# Minibinder variants against a Bacillota SMI1/KNR4 family protein

The target is an SMI1/KNR4 family protein from Bacillota.

Target sequence: MKDIIQTINNLENMRFIKPASIEQIIEAEKELGVNFADDYIKYVKKYGAISAKGIELTGVTTHERLSVVSITKKERNINPNIPANMYVIENTAIDSLITLQDETGKVYTITPNETPKLNCNSLSEYIEKSNF

Starting binder: MSYKQILFKFMAAYSFEMSEEEIKSSASKYMEKVLDNRELRTMFIKLLKKYDNEGIEIEVFIEKHREEIEEFVKKLLQ

Nothing here is measured in a lab: every structure and every outcome comes from computational prediction.

## 1. E32S

E32S scores far below the starting design. Glu32, in the binder's second helix, packs against target Ile22 and forms a salt bridge with target Lys45. With serine there, the binder has no reliable predicted placement. Serine is short and uncharged, so it probably supplies neither interaction, though the variant cannot show which matters more.

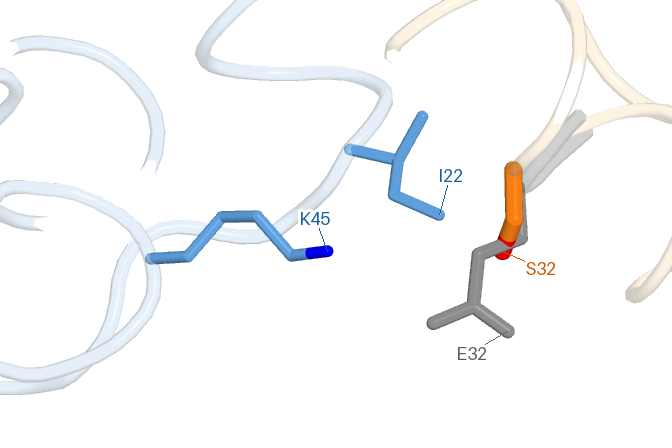
E32S near target Ile22 and Lys45, with the old side chain in gray, the new one in orange and target residues in blue. In every panel, a dashed line is a polar contact in that particular model; the text counts only contacts that most of the models share.

## 2. D36Y

The swap D36Y scores above the starting design. Asp36, also in helix 2, only grazes target Lys45, whereas tyrosine packs against target Ile41. An aromatic ring suits that hydrophobic side chain better than a carboxylate does, which may explain the gain. Binder Glu32 loses its salt bridge to Lys45 here, so that pair appears dispensable. This variant becomes the working design.

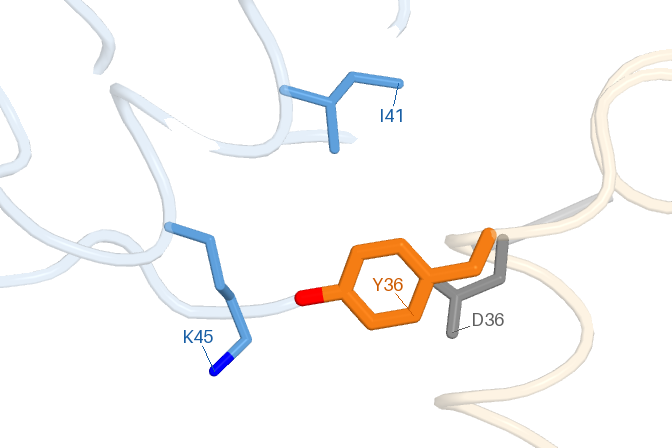
D36Y with target Ile41 and Lys45.

## 3. R38K

R38K scores level with the working design and is not kept. Arg38, in binder helix 3, hydrogen bonds to the backbone of target Phe36 and Glu103, forms salt bridges with target Asp38 and Glu103, and packs on Glu103. Lysine retains just the Glu103 salt bridge. A positive charge near this acidic patch may be enough without arginine's wider network.

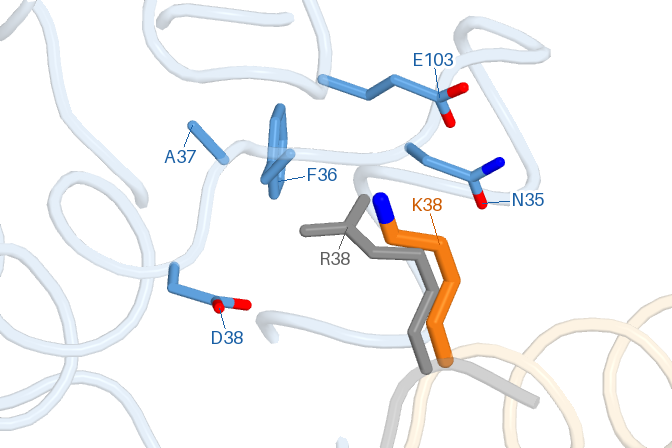
R38K beside target Asn35, Phe36, Ala37, Asp38 and Glu103.

## 4. R41Q, F44W and K49L

Together, R41Q, F44W and K49L fall far below the working design. All three lie in binder helix 3, where Arg41 packs and pairs its charge with target Glu29, Phe44 brushes target Ile26, and Lys49 lies against target Lys30. The variant cannot be placed with confidence. Losing the charge opposite Glu29 is a plausible cause, but so is crowding by tryptophan, and no swap is isolated.

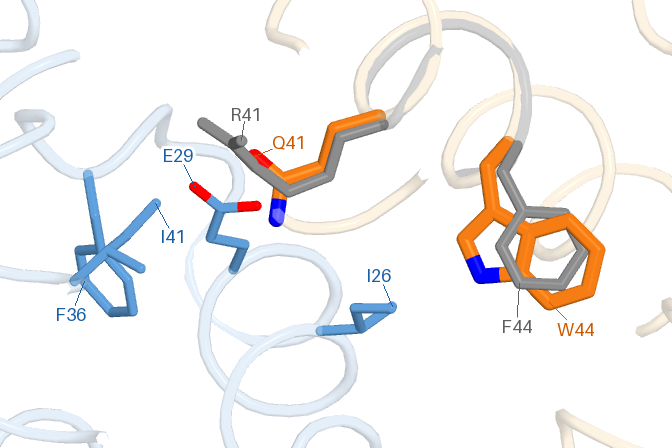
R41Q and F44W overlaid on the earlier design's pose, with target Ile26, Glu29, Phe36 and Ile41.

## 5. L35T, Y36F and R41L

The variant with L35T, Y36F and R41L scores far below the working design. Binder Leu35 in helix 2 nestles among target Ile22, Ile25, Ile41 and Lys45, and its neighbor Tyr36 also rests on Ile41. No dependable pose remains after the swaps. Phenylalanine keeps the ring, but the smaller, polar threonine would fill the hydrophobic patch poorly, and leucine at binder position 41 cannot form a salt bridge with target Glu29. Either could contribute.

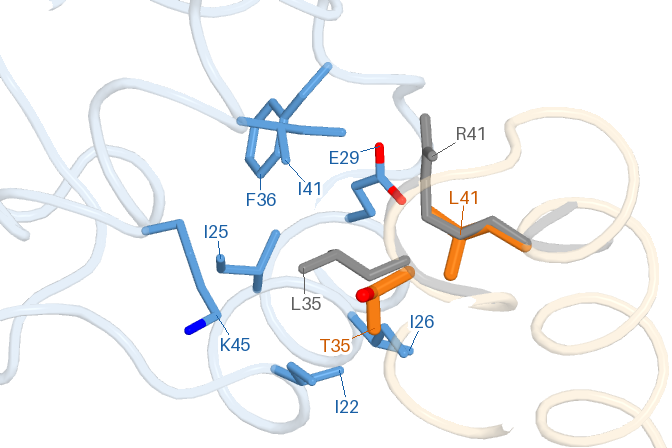
L35T and R41L on the earlier design's pose, among target Ile22, Ile25, Ile26, Glu29, Phe36, Ile41 and Lys45.

## 6. Y36D, I45V and K49R

Combining Y36D, I45V and K49R puts the variant far below the working design. Beforehand, binder Tyr36 covers target Ile41, binder Ile45 packs on target Ile26, Glu29 and Lys30, and binder Lys49 leans on Lys30. Afterward, the binder's position is uncertain. Asp36 was tolerated in the starting design, so the reversion alone seems an unlikely explanation. Valine's shorter reach or arginine's bulkier tip may add to the loss.

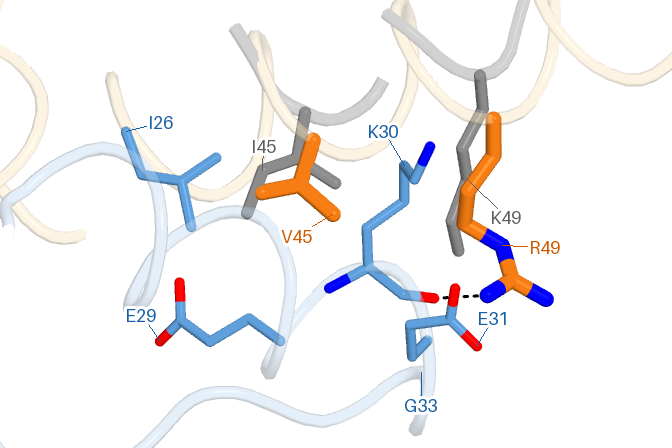
I45V and K49R with target Ile26, Glu29, Lys30, Glu31 and Gly33.

## 7. D52E

With D52E, the score is essentially unchanged. Either acid at this helix 3 position forms a salt bridge with target Lys30, although binder Leu48 stops packing on that lysine in the variant. The extra length brings no evident benefit, and Asp52 stays.

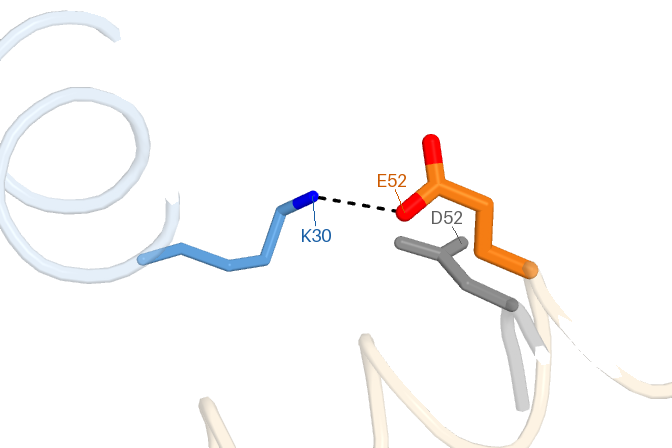
D52E opposite target Lys30.

## 8. E54D

E54D scores neither above nor below the working design. Neither acid at this helix 3 position contacts the target consistently, so shortening the side chain probably matters little. The swap is dropped.

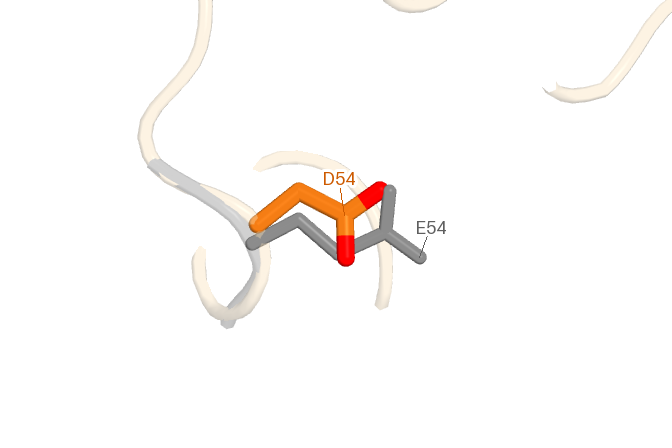
E54D, with no target residue close enough to draw.

## 9. S2P, R38F and I45R

S2P, R38F and I45R together score far below the working design. Binder Ser2, in the N-terminal loop, hardly reaches target Glu23, while Arg38 and Ile45 are well engaged from helix 3. The prediction gives no trustworthy arrangement for the variant. Phenylalanine removes the charge facing target Asp38 and Glu103, and arginine puts a charge where isoleucine packed against target Ile26 and Lys30. Both look unfavorable, but their effects cannot be separated from proline's.

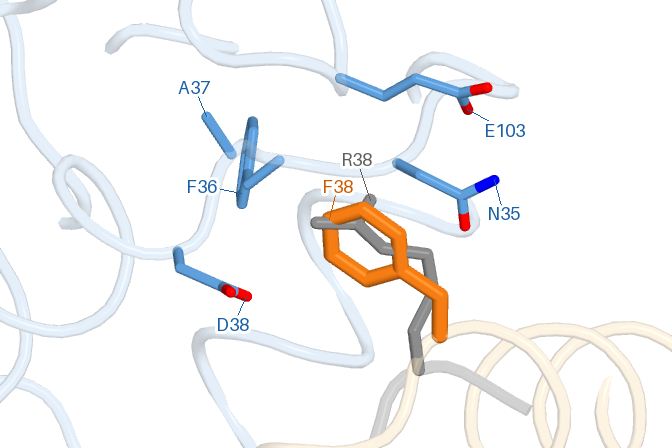
R38F next to target Asn35, Phe36, Ala37, Asp38 and Glu103.

## 10. E32K, L35K and R38N

The set E32K, L35K and R38N lands far below the working design. Binder Glu32 and Leu35 both pack on target Ile22, and binder Arg38 pairs with the acidic patch. The variant has no convincing pose. It brings two positive charges near target Lys45, one of them into the isoleucine cluster, and removes the one facing target Glu103. Any of these could be responsible.

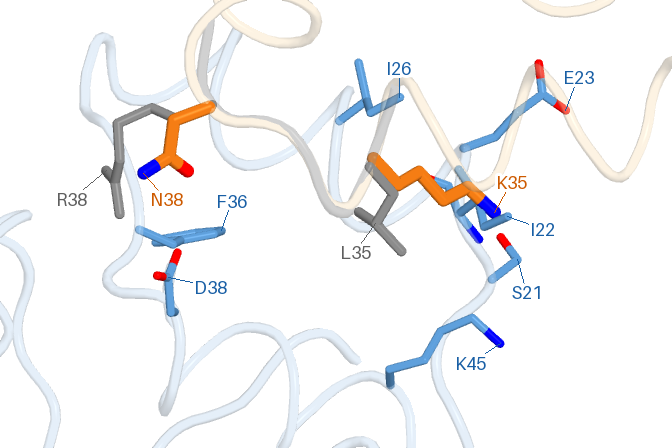
L35K and R38N superimposed on the earlier design's pose, with target Ser21, Ile22, Glu23, Ile26, Phe36, Asp38 and Lys45.

## 11. S26N

S26N roughly ties the working design. This position in binder helix 2 has no lasting target contact with either small polar side chain, which fits the result. Serine is retained.

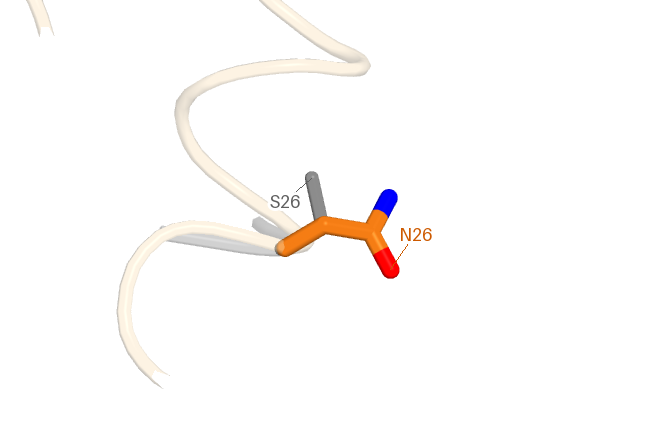
S26N, with no target residue within drawing range.

## 12. V34T, R41Y and K49T

Swapping in V34T, R41Y and K49T sends the score far below the working design's. Binder Val34 in helix 2 only skims target Ile26, while binder Arg41 and Lys49 engage target Glu29 and Lys30, respectively. The variant's placement is unreliable. Like the other variants with an uncharged residue at binder position 41, it suggests that Glu29 needs a positive partner, but each of them carries other swaps too.

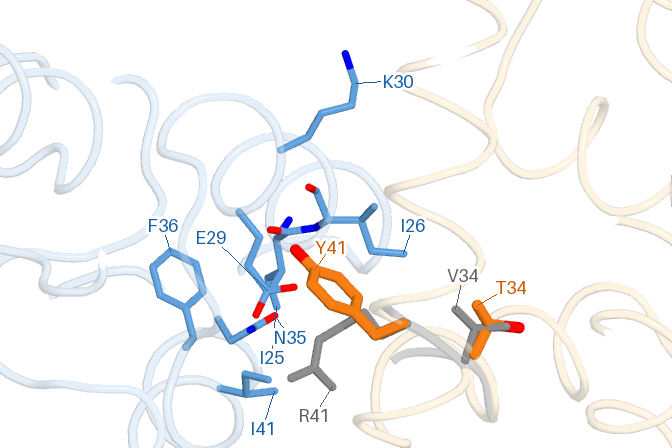
R41Y and V34T laid over the earlier design's pose, with target Ile25, Ile26, Glu29, Lys30, Asn35, Phe36 and Ile41.

## 13. V60K

V60K leaves the score about where it is. Neither valine nor lysine at this site in binder helix 4 holds a contact with the target, so the added charge seems to have no partner there. It is not carried forward.

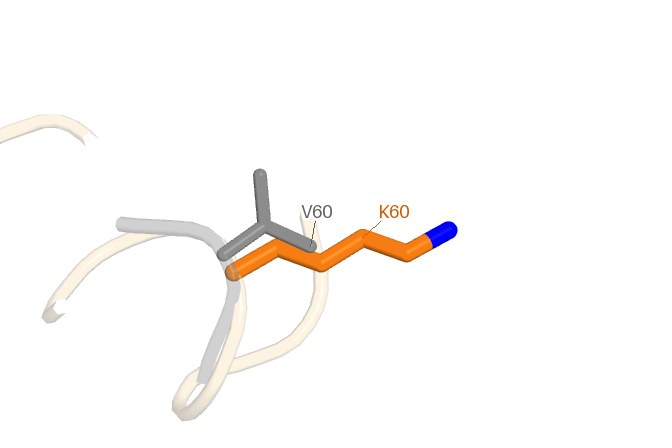
V60K, with no target residue near enough to show.

## 14. Q5E, S28G and R38K

The combination of Q5E, S28G and R38K scores above the working design. Binder positions 5 (helix 1) and 28 (helix 2) make no steady target contact before or after. Lys38 gives up arginine's broader network but keeps the salt bridge to target Glu103 and packs on target Asn35, while binder Arg41 gains a hydrogen bond to the backbone of target Phe36. R38K alone made no difference, so the gain probably involves at least one of the other swaps, in a way the contacts do not reveal. All three enter the working design.

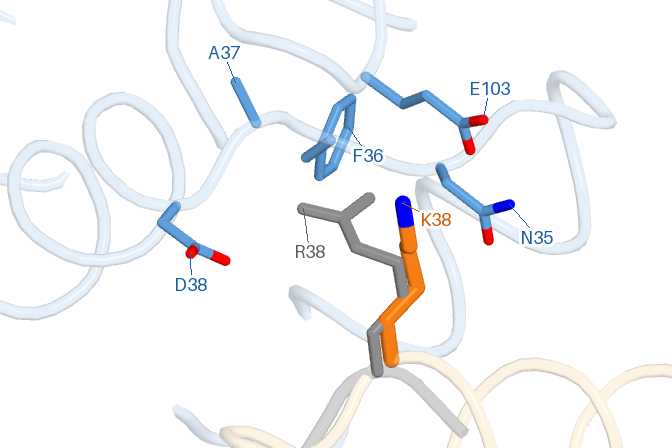
R38K with target Asn35, Phe36, Ala37, Asp38 and Glu103.

## 15. R41K

On its own, R41K scores below the working design. Lysine keeps the packing and salt bridge with target Glu29 but lacks arginine's hydrogen bond to the target Phe36 backbone. Binder Ile45 also loses touch with Glu29, and the returning salt bridge from binder Glu32 to target Lys45 does not make up the difference. Charge alone seems insufficient, and arginine's longer reach and broad tip may fit better. Arg41 stays.

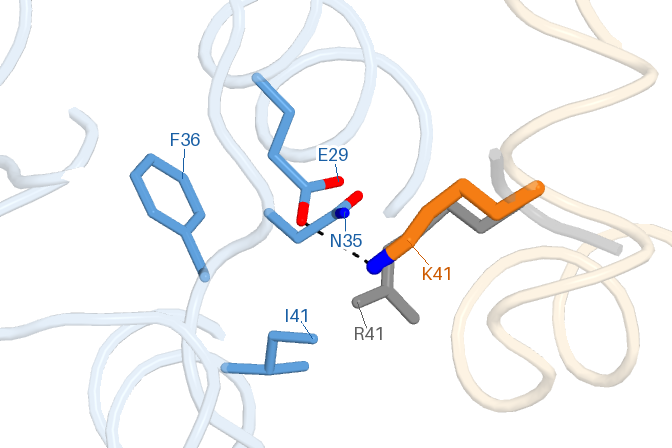
R41K beside target Glu29, Asn35, Phe36 and Ile41.

## 16. F16A

F16A lifts the score above the working design's. The position lies in a binder loop, and neither residue contacts the target steadily. Elsewhere, binder Arg41 trades its hydrogen bond to target Phe36 for packing on target Ile26, so that bond is not essential. Removing the ring may let the helices settle differently, but the contacts offer no direct explanation. Ala16 joins the working design.

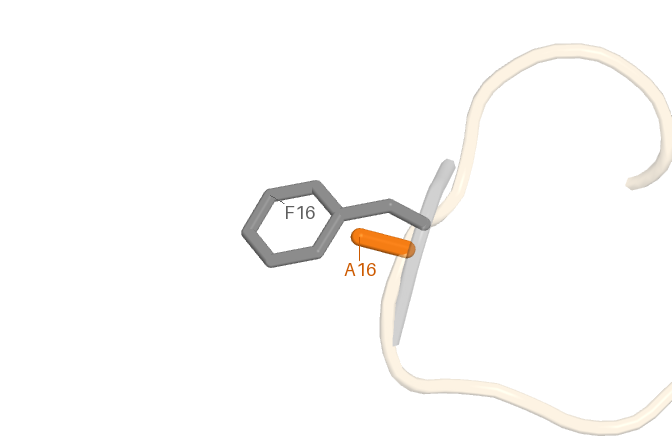
F16A, with no target residue close enough to appear.

## 17. F44Y

The F44Y variant scores below the working design. Phe44 in binder helix 3 now packs on target Ile26, and tyrosine does not hold that contact. Binder Arg41 also leaves Ile26, and binder Lys38 loses its salt bridge to target Glu103. Hydrogen bonds gained from Arg41 to the target Phe36 backbone and from binder Thr42 to target Asn35 do not compensate. The added hydroxyl probably sits poorly at this hydrophobic spot, and Phe44 remains.

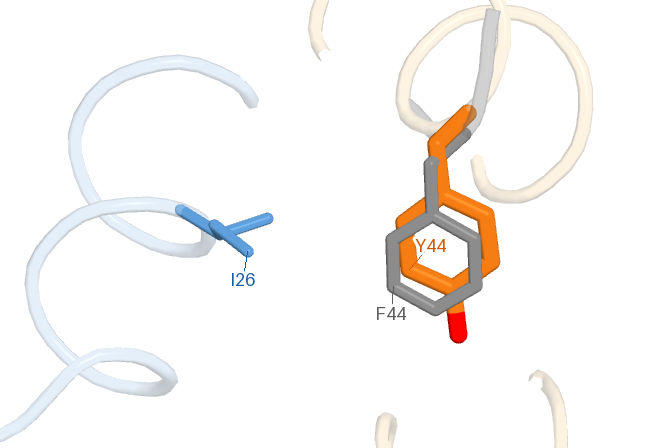
F44Y next to target Ile26.

## 18. D52E

Applied to the updated working design, D52E again scores about even. Glutamate keeps the salt bridge to target Lys30 but comes close to the like charge of target Glu27. Binder Thr42 gains a hydrogen bond to target Asn35, while binder Phe44 slips off target Ile26. These changes may offset one another, and Asp52 is kept.

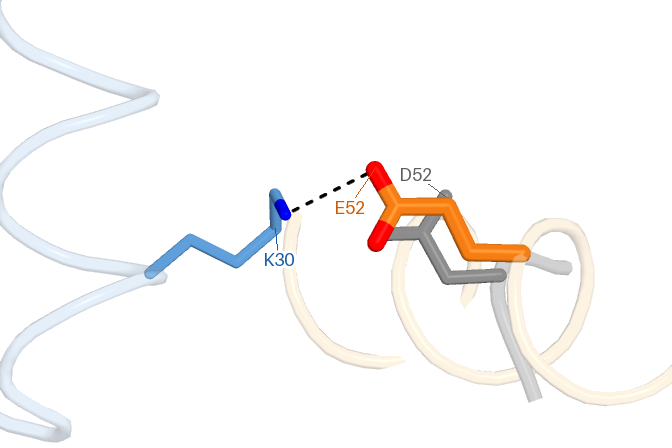
D52E with target Lys30.

## The resulting design

The best design is variant 16, which carries Q5E, F16A, S28G, D36Y and R38K. It scores far above the starting design, and its interface is predicted with confidence.

Final binder: MSYKEILFKFMAAYSAEMSEEEIKSSAGKYMEKVLYNKELRTMFIKLLKKYDNEGIEIEVFIEKHREEIEEFVKKLLQ

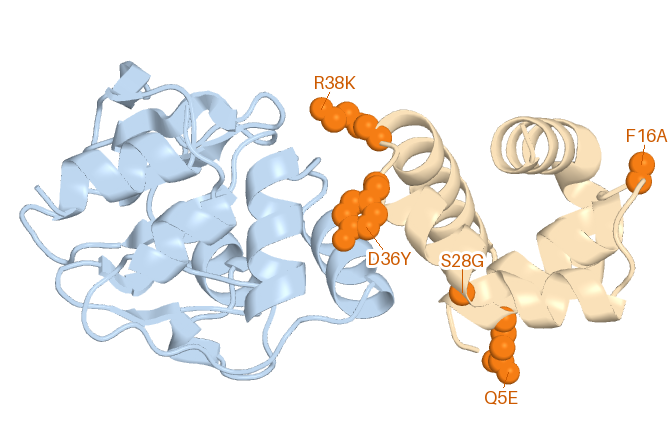
The whole final complex, with the target in pale blue, the binder in pale orange and side chains that differ from the start as orange spheres.

## What this target wants from a binder

The predictions favor hydrophobic cover for the target's helical isoleucines, Ile22, Ile25, Ile26 and Ile41. Binder Leu35 sits among them, with Met31 and Glu32 on Ile22, an aromatic Tyr36 on Ile41, and Phe44 and Ile45 on Ile26. Binder Tyr3, never varied, packs on target Glu23, Ile26 and Glu27 and hydrogen bonds to Glu27.

Around this patch, they favor complementary charges: arginine at binder position 41 for target Glu29, lysine or arginine at 38 for target Glu103, and either acid at 52 for target Lys30. Binder Leu48 and Lys49 also pack along that lysine.

Serine at binder position 32, lysine at 41 and tyrosine at 44 are each predicted to weaken the design. Removing the positive charge at 38 or 41, or putting smaller or charged residues at 35 or 45, also looks risky, though that evidence comes only from combined swaps. Positions away from the target often make no difference, but F16A suggests they can matter indirectly.